# Fitting a nanobody to a chagasin domain

How does a binder cover exposed hydrophobic side chains when charged groups, which are costly to strip of water, sit right beside them? That is the problem posed by this site on the proteinase inhibitor I42 chagasin domain-containing protein from Methanocella arvoryzae. All structures and binding effects here are computed, not measured at the bench.

Target sequence: MYSNNNQNYNVKFMTTIAGLGSNGQVLEIHLRERLEIRLPESRISGYMWKYHEPGCPRLQLEDSDYREKGEARFTGLGERWWRFNAIATGECRLVFSLIRPWSAPSQEYFIVVRVS

Starting nanobody: QVQLQESGGGLVQAGGSLRLSCAVSGSGFTIALVDWYRQAPGKQRELVASLHRRVSPDYADSVKGRFTITRDNAKNTVYLQMNSLKPEDTAVYYCHARVKFSGLPYAIFSYWGQGTQVTVSS

Computed backbone of the complex, before any changes:
Amino acid sequence: MYSNNNQNYNVKFMTTIAGLGSNGQVLEIHLRERLEIRLPESRISGYMWKYHEPGCPRLQLEDSDYREKGEARFTGLGERWWRFNAIATGECRLVFSLIRPWSAPSQEYFIVVRVS
Amino acid sequence: QVQLQESGGGLVQAGGSLRLSCAVSGSGFTIALVDWYRQAPGKQRELVASLHRRVSPDYADSVKGRFTITRDNAKNTVYLQMNSLKPEDTAVYYCHARVKFSGLPYAIFSYWGQGTQVTVSS
Repeated sequence: MYSNNNQNYNVKFMTTIAGLGSNGQVLEIHLRERLEIRLPESRISGYMWKYHEPGCPRLQLEDSDYREKGEARFTGLGERWWRFNAIATGECRLVFSLIRPWSAPSQEYFIVVRVS
Repeated sequence: QVQLQESGGGLVQAGGSLRLSCAVSGSGFTIALVDWYRQAPGKQRELVASLHRRVSPDYADSVKGRFTITRDNAKNTVYLQMNSLKPEDTAVYYCHARVKFSGLPYAIFSYWGQGTQVTVSS
């Protein structure tokens, strides 16, 4: 594999992980870094996290999926995750809602992201 | 529980001013984020102003420089000062609060007010 300064800079750029503990907070990341939001979700509860798009032009959604946790595989417990790439400097907000049909949203998650 | 009550709407001539209030009642919570939205007949609800504890207020381009969002922490009340009003500002204005309860450190819950009508006549 050919290595150069761009590949070395990409290896140095971090992925910041944010979960429920960061709810309502301000996070600072750098241009070209990644942010991964991880939120707990039970596959059998009927509740699902919804990411509100288009959220922020400074963060490009790269991928999202659901993952079951090993110790809870028989109960359907796991987490939903979203991975974003910081593509422009500035400040913006990501908002997620935990939704089930015929019910009011049970809770929300939001984070303010500053890209520098 | 948490309830939001808007007030201060009414009829005003173009060029005039109004101050909307959003009183947030209840206990055991802190306000993490407050937004003002508006919805004109036949249009989608749009964000007008947003206030987070740790960042400068943000405004829609259509109201920037004319509207100011502020908060009185002692009264748990959020204000929208609307100056230089235009007929295009005519809408029902809603406040929307995102709160954290002291016993639920990881969850945020959101609440809407019922809205207050603002009518700007030419």

Numbering runs sequentially along each chain, not by an antibody scheme. Each round mutates the binding loops (CDRs) of the reference, the best design so far, and mutations carry forward only when a variant replaces it.

## The loops around target F110

What happens with A32S/R54W, in CDR1 and CDR2? The pair is predicted to diminish binding sharply. In the reference, binder A32 rests on target F110 and binder R54 on target V26. The variant cannot be placed reliably, so neither the new hydroxyl nor the bulky indole can be singled out.

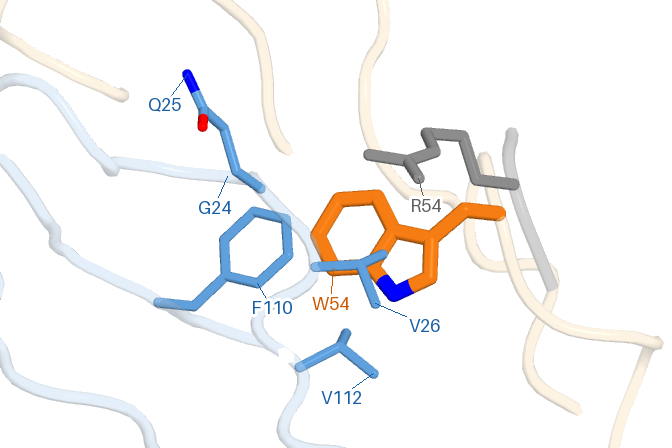
R54W laid onto the earlier pose, old side chain gray and new orange, with target G24, Q25, V26, F110 and V112 in blue. Only one of the repeated predictions is pictured each time, with dashes for its possible hydrogen bonds; some don't hold up in repeat predictions, and the text doesn't count them.

How does D58N/Y106N/S110R fare? It comes out far behind in the prediction. Binder D58 has no stable partner, but binder Y106 covers target L20 and G21, and binder S110 hydrogen-bonds to target E108. With no dependable structure for the variant, the cause stays open.

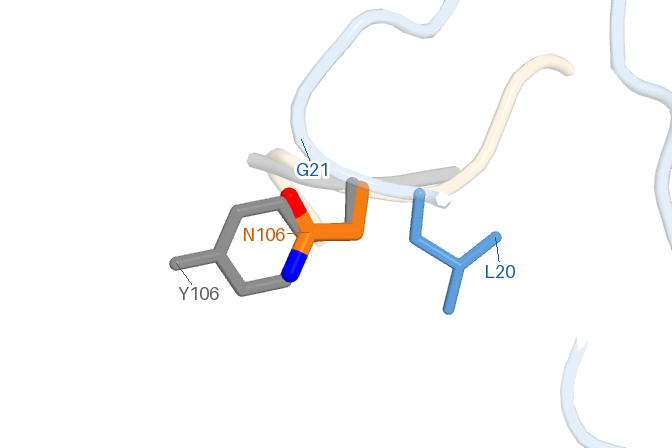
Y106N laid onto the earlier pose, beside target L20 and G21.

And L33F/S110N? This variant is much less likely to bind, by the model. Binder L33 fits against target R93 and F110, where a ring might crowd, and asparagine might alter the hydrogen bond to target E108. Both ideas are conjecture, as the new complex is uncertain.

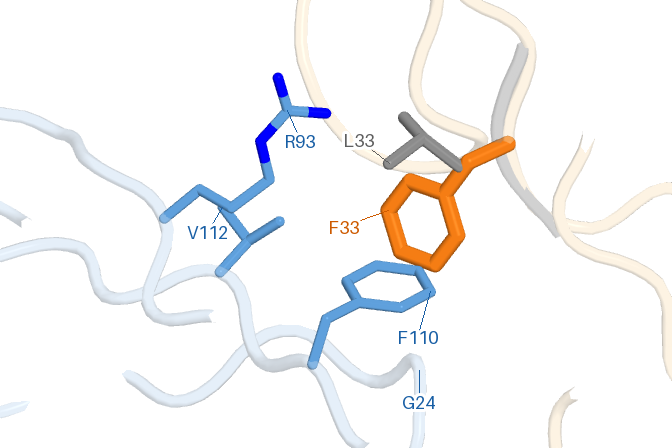
L33F laid onto the earlier pose, among target G24, R93, F110 and V112.

What does Y106H/F109L do in CDR3? It underperforms in silico. Both side chains shrink, one from a seat on target L20 and G21, the other from target S106 and Q107. No trustworthy pose shows what replaces those contacts.

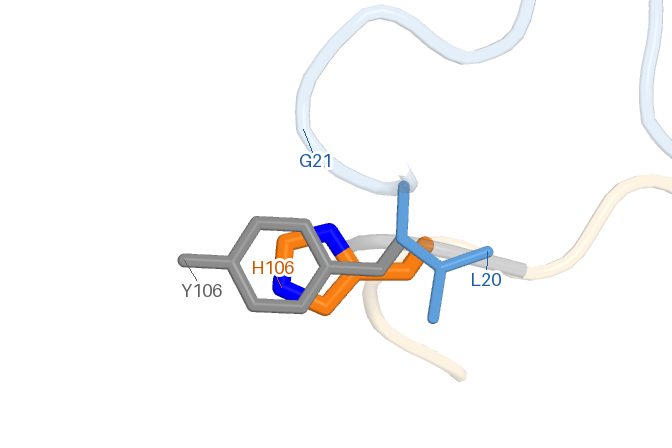
Y106H next to target L20 and G21.

## CDR3 and the strand at target E108

What comes of R98F/S110R? It is predicted to boost binding and becomes the reference. Binder R98 forms a salt bridge with target E108 but sits near the like charge of target R93. Its replacement, F98, lies against target E108 and F110, while binder R110 takes over the bridge. Together they plausibly keep the attraction and shed the repulsion.

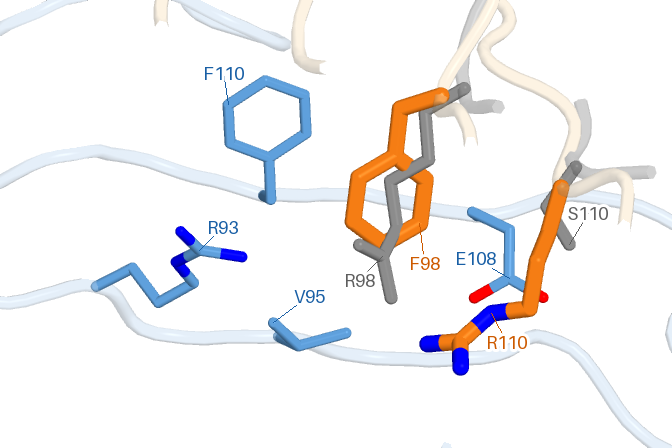
R98F/S110R with target R93, V95, E108 and F110.

How is the all-hydrophobic I108L/F109V received? It falls far behind in the prediction. Binder I108 pairs its backbone with that of target E108. Leucine still touches target N23 and F110 but loses this pairing, and binder V109 has no lasting contact. The loop may be slipping off the strand, a loss that new contacts elsewhere do not offset.

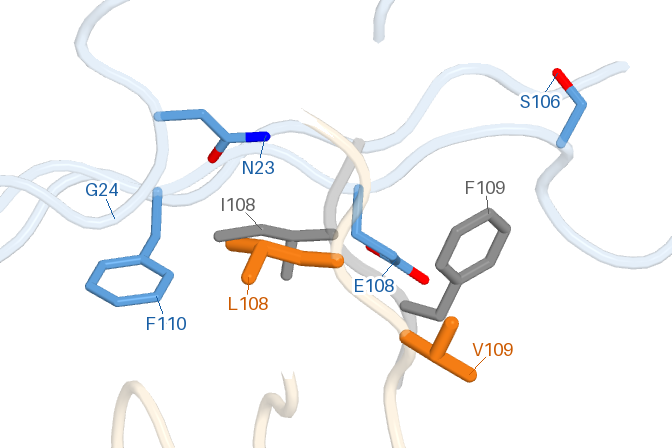
I108L/F109V with target N23, S106, E108 and F110.

Where does F98H/A107N/I108S lead? The model finds it less likely to bind. The nanobody adopts a different pose, in which these residues trade target N23, Q107, E108 and F110 for target M48, K50, Y51 and R80. The polar replacements may leave too little hydrophobic surface to hold the original site.

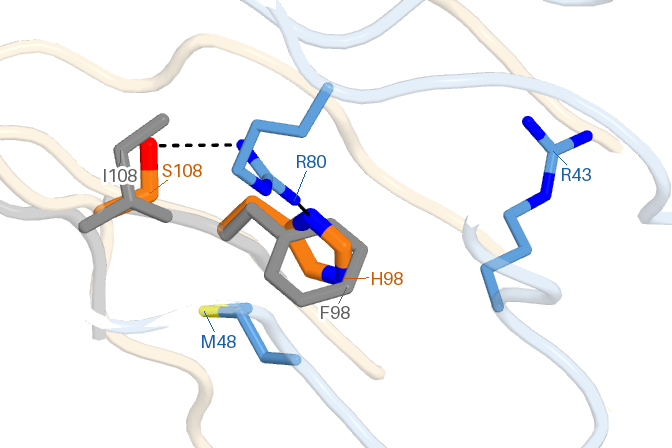
I108S and F98H near target R43, M48 and R80, with the old binder laid onto the new pose.

What about L33M/A107L/I108N? It underperforms badly in silico. In the reference, binder L33 and I108 both lean on target F110, and binder A107 meets target Q107. Disturbing the cover over that ring could be costly, but the variant's placement is too uncertain to tell.

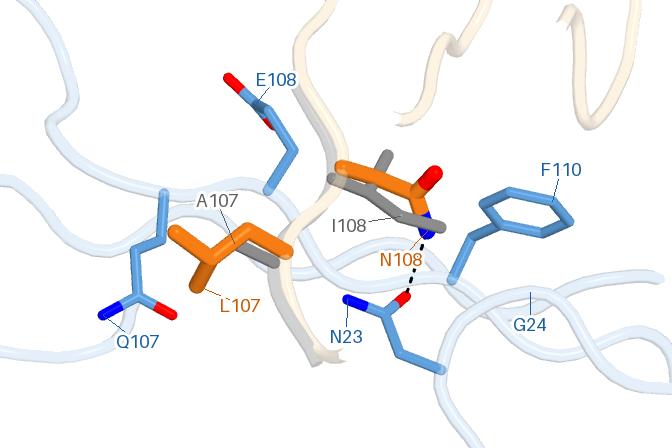
I108N and A107L with target N23, Q107, E108 and F110.

Does S102P/L104E/Y106G make a difference? It is predicted to diminish binding. Binder positions 102 and 104 have no regular partner before or after. Binder G106 keeps the backbone hydrogen bond to target N23 and adds one to target Q107, but leaves target L20 and G21. Lost packing or altered loop flexibility may be responsible.

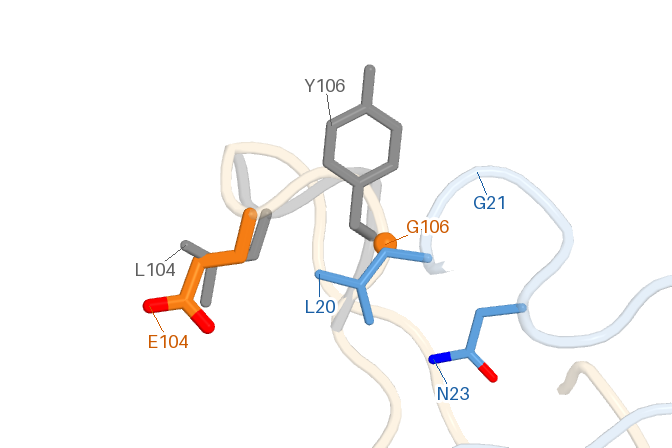
Y106G and L104E with target L20, G21 and N23.

## CDR2 near target V26, CDR3 near target N23

What follows from V55L/D58N in CDR2? The variant outperforms in silico and is the new reference. Binder V55 only grazes the target, whereas the longer leucine reaches target V26, V112 and R114. Neutral binder N58 hydrogen-bonds to target E91, which aspartate would tend to repel. Binder H52 and F109 also gain packing, and either mutation could be responsible.

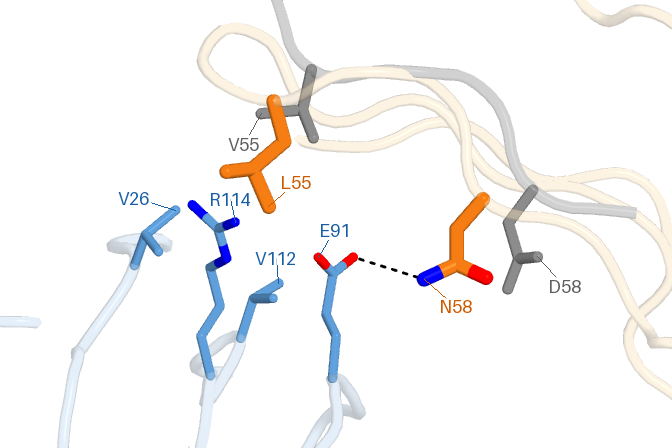
V55L/D58N with target V26, E91, V112 and R114.

How do the larger side chains of A107H/I108Y fare? They make binding much less likely, by the model. Binder H107 settles on target Q107, and binder Y108 keeps isoleucine's contacts while adding target G24. Binder F109 loses its hold on target Q107, but the contacts hardly explain so large a drop.

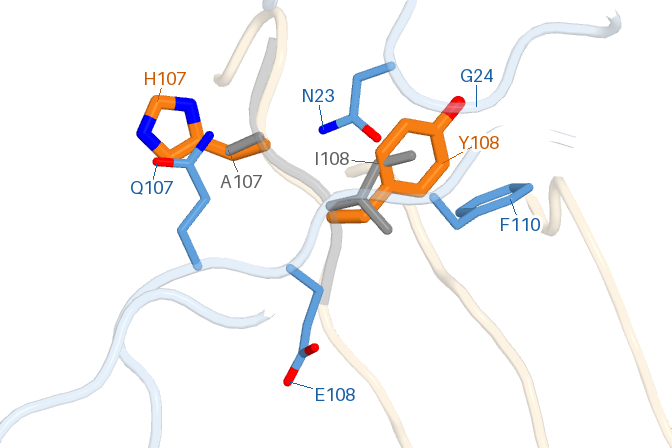
A107H/I108Y with target N23, G24, Q107, E108 and F110.

What is the effect of R54Y/I108N? A steep loss of binding is predicted. Binder Y54 gives up arginine's hydrogen bond to target Q25. Binder N108 keeps the backbone pairing and gains a hydrogen bond to target N23, which may not repay the cost of burying an amide against target F110.

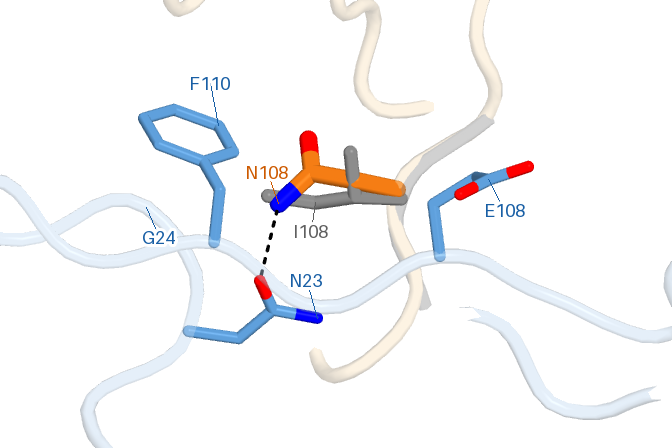
I108N among target N23, G24, E108 and F110.

And Y106L/F109Y? It comes out about level in the prediction, so the reference stays. Binder L106 lets go of target G21 but retains target L20 and the backbone bond to target N23. Binder Y109 meets target Q107 as phenylalanine does. A ring at binder position 106 appears dispensable.

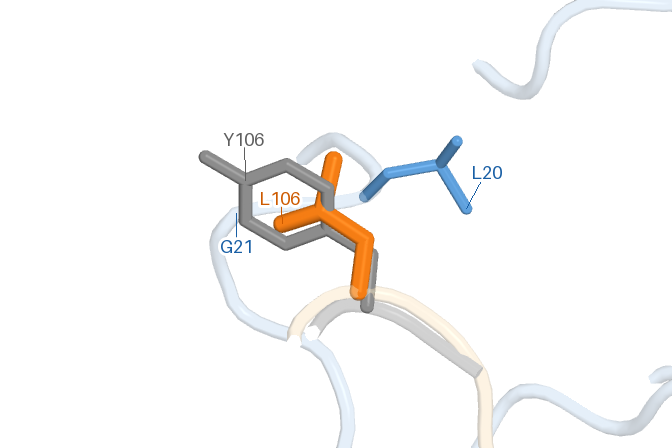
Y106L beside target L20 and G21.

## Around target E91, R93 and V95

What does F98Y/L104G bring? It underperforms in silico. Binder position 104 stays out of contact, while binder Y98 keeps target E108 and F110 but loses V95, which phenylalanine reaches in the current reference. Binder I108 and F109 also lose packing, so the hydroxyl or the flexible glycine may shift CDR3.

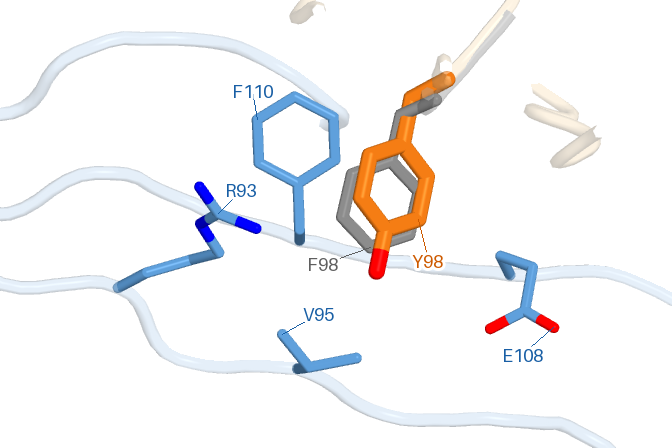
F98Y with target R93, V95, E108 and F110.

How does the same tyrosine do within S50D/L55I/F98Y? This set lands far behind in the prediction. Binder D50 turns a hydrogen bond with target R93 into a salt bridge, but binder I55 loses target R114, and Y98 again misses target V95. Since binder D35 already pairs with target R93, another acid may add little.

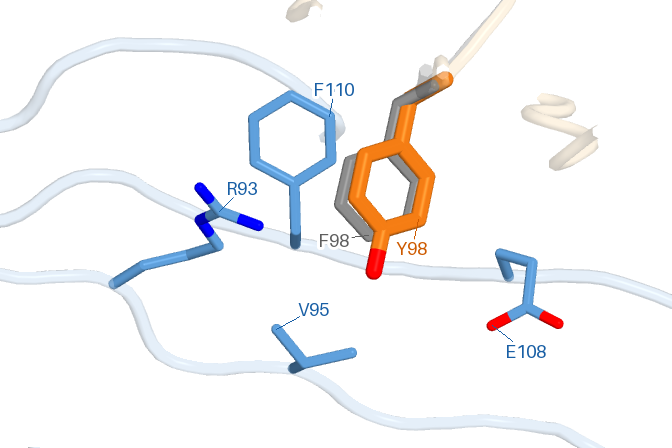
F98Y amid target R93, V95, E108 and F110.

What results from H52I/N58D/F109T? Binding is predicted to diminish greatly. Isoleucine cannot reproduce the hydrogen bond from binder H52 to the backbone of target G24, and it leaves target V26 and F110. Binder D58 puts a negative charge beside target E91, and binder T109 drops away from target Q107. Each could contribute.

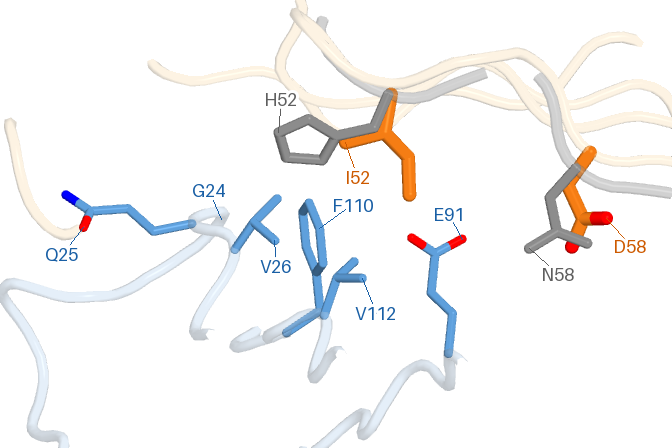
H52I and N58D with target G24, V26, E91, F110 and V112.

## Target E108 and the stretch from L20 to V26

Where does I108T/R110L stand? It underperforms heavily in silico. Binder T108 keeps the backbone pairing and hydrogen-bonds to target N23, but packs only against target F110. Binder L110 still touches target E108 without offering a countercharge, so the acid may be covered yet uncompensated.

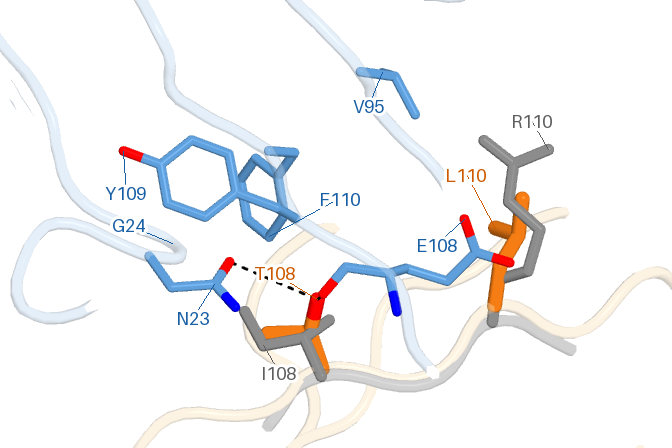
I108T/R110L with target N23, V95, E108 and F110.

What do the shorter side chains of R54A/L55V/R110S do? They leave the design less likely to bind, by the model. Binder A54 loses the hydrogen bond to target Q25, and binder V55 keeps target V26 but not V112 or R114. Binder S110 offers target E108 a hydrogen bond in place of a salt bridge. Reach and charge both plausibly matter.

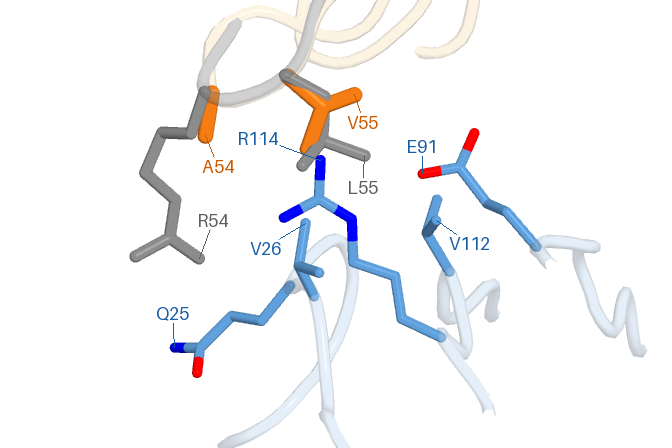
L55V and R54A with target Q25, V26, V112 and R114.

How does R53P/Y106N/I108V turn out? It comes out ahead in the prediction and becomes the reference. Binder V108, β-branched and nonpolar like isoleucine, preserves both packing and backbone pairing. Binder N106 keeps target L20 and N23, while binder P53 makes no lasting contact. The contacts do not explain the gain, and binder H52 even leaves target F110, though proline might stiffen CDR2.

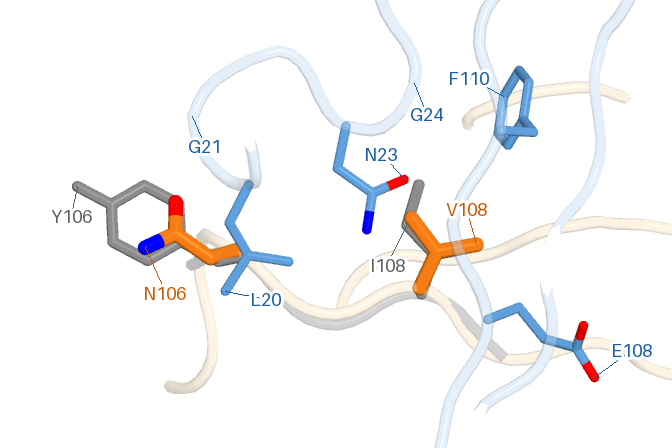
I108V and Y106N with target L20, G21, N23, E108 and F110.

## The whole interface

The best design carries R53P/V55L/D58N/R98F/Y106N/I108V/S110R. It far outperforms the start in silico, with a confidently modelled interface.

Its sequence: QVQLQESGGGLVQAGGSLRLSCAVSGSGFTIALVDWYRQAPGKQRELVASLHPRLSPNYADSVKGRFTITRDNAKNTVYLQMNSLKPEDTAVYYCHAFVKFSGLPNAVFRYWGQGTQVTVSS

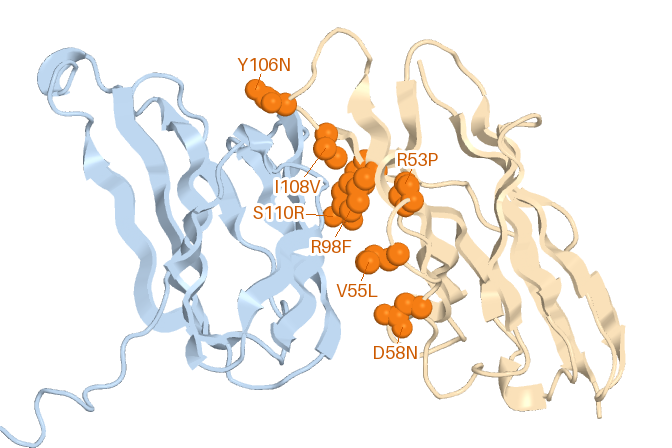
The final complex, target pale blue and binder pale orange, with side chains that differ from the start as orange spheres.

What does this target want from a binder? The predictions favor a nonpolar cover over target F110, built from binder A32, L33, F98 and position 108. That position also pairs its backbone with target E108 and does best as valine or isoleucine. Variants with leucine, tyrosine or a polar residue there all fall behind, although mutations always come in groups, so each single preference is an inference.

Around this core, the predictions favor matched charges: binder D35 and S50 at target R93, binder R110 at target E108, and a neutral amide at binder 58 near target E91. They also favor binder H52 against the backbone of target G24, binder L55 across target V26, V112 and R114, and an aromatic ring at binder 109 on target Q107. Binder 106 is more tolerant, with tyrosine, leucine and asparagine all reaching target L20.

The things to avoid, by the model, are like charges near target R93 or E91, tyrosine at binder 98, glycine at binder 106, and new hydrogen bonds bought by putting polar side chains against target F110.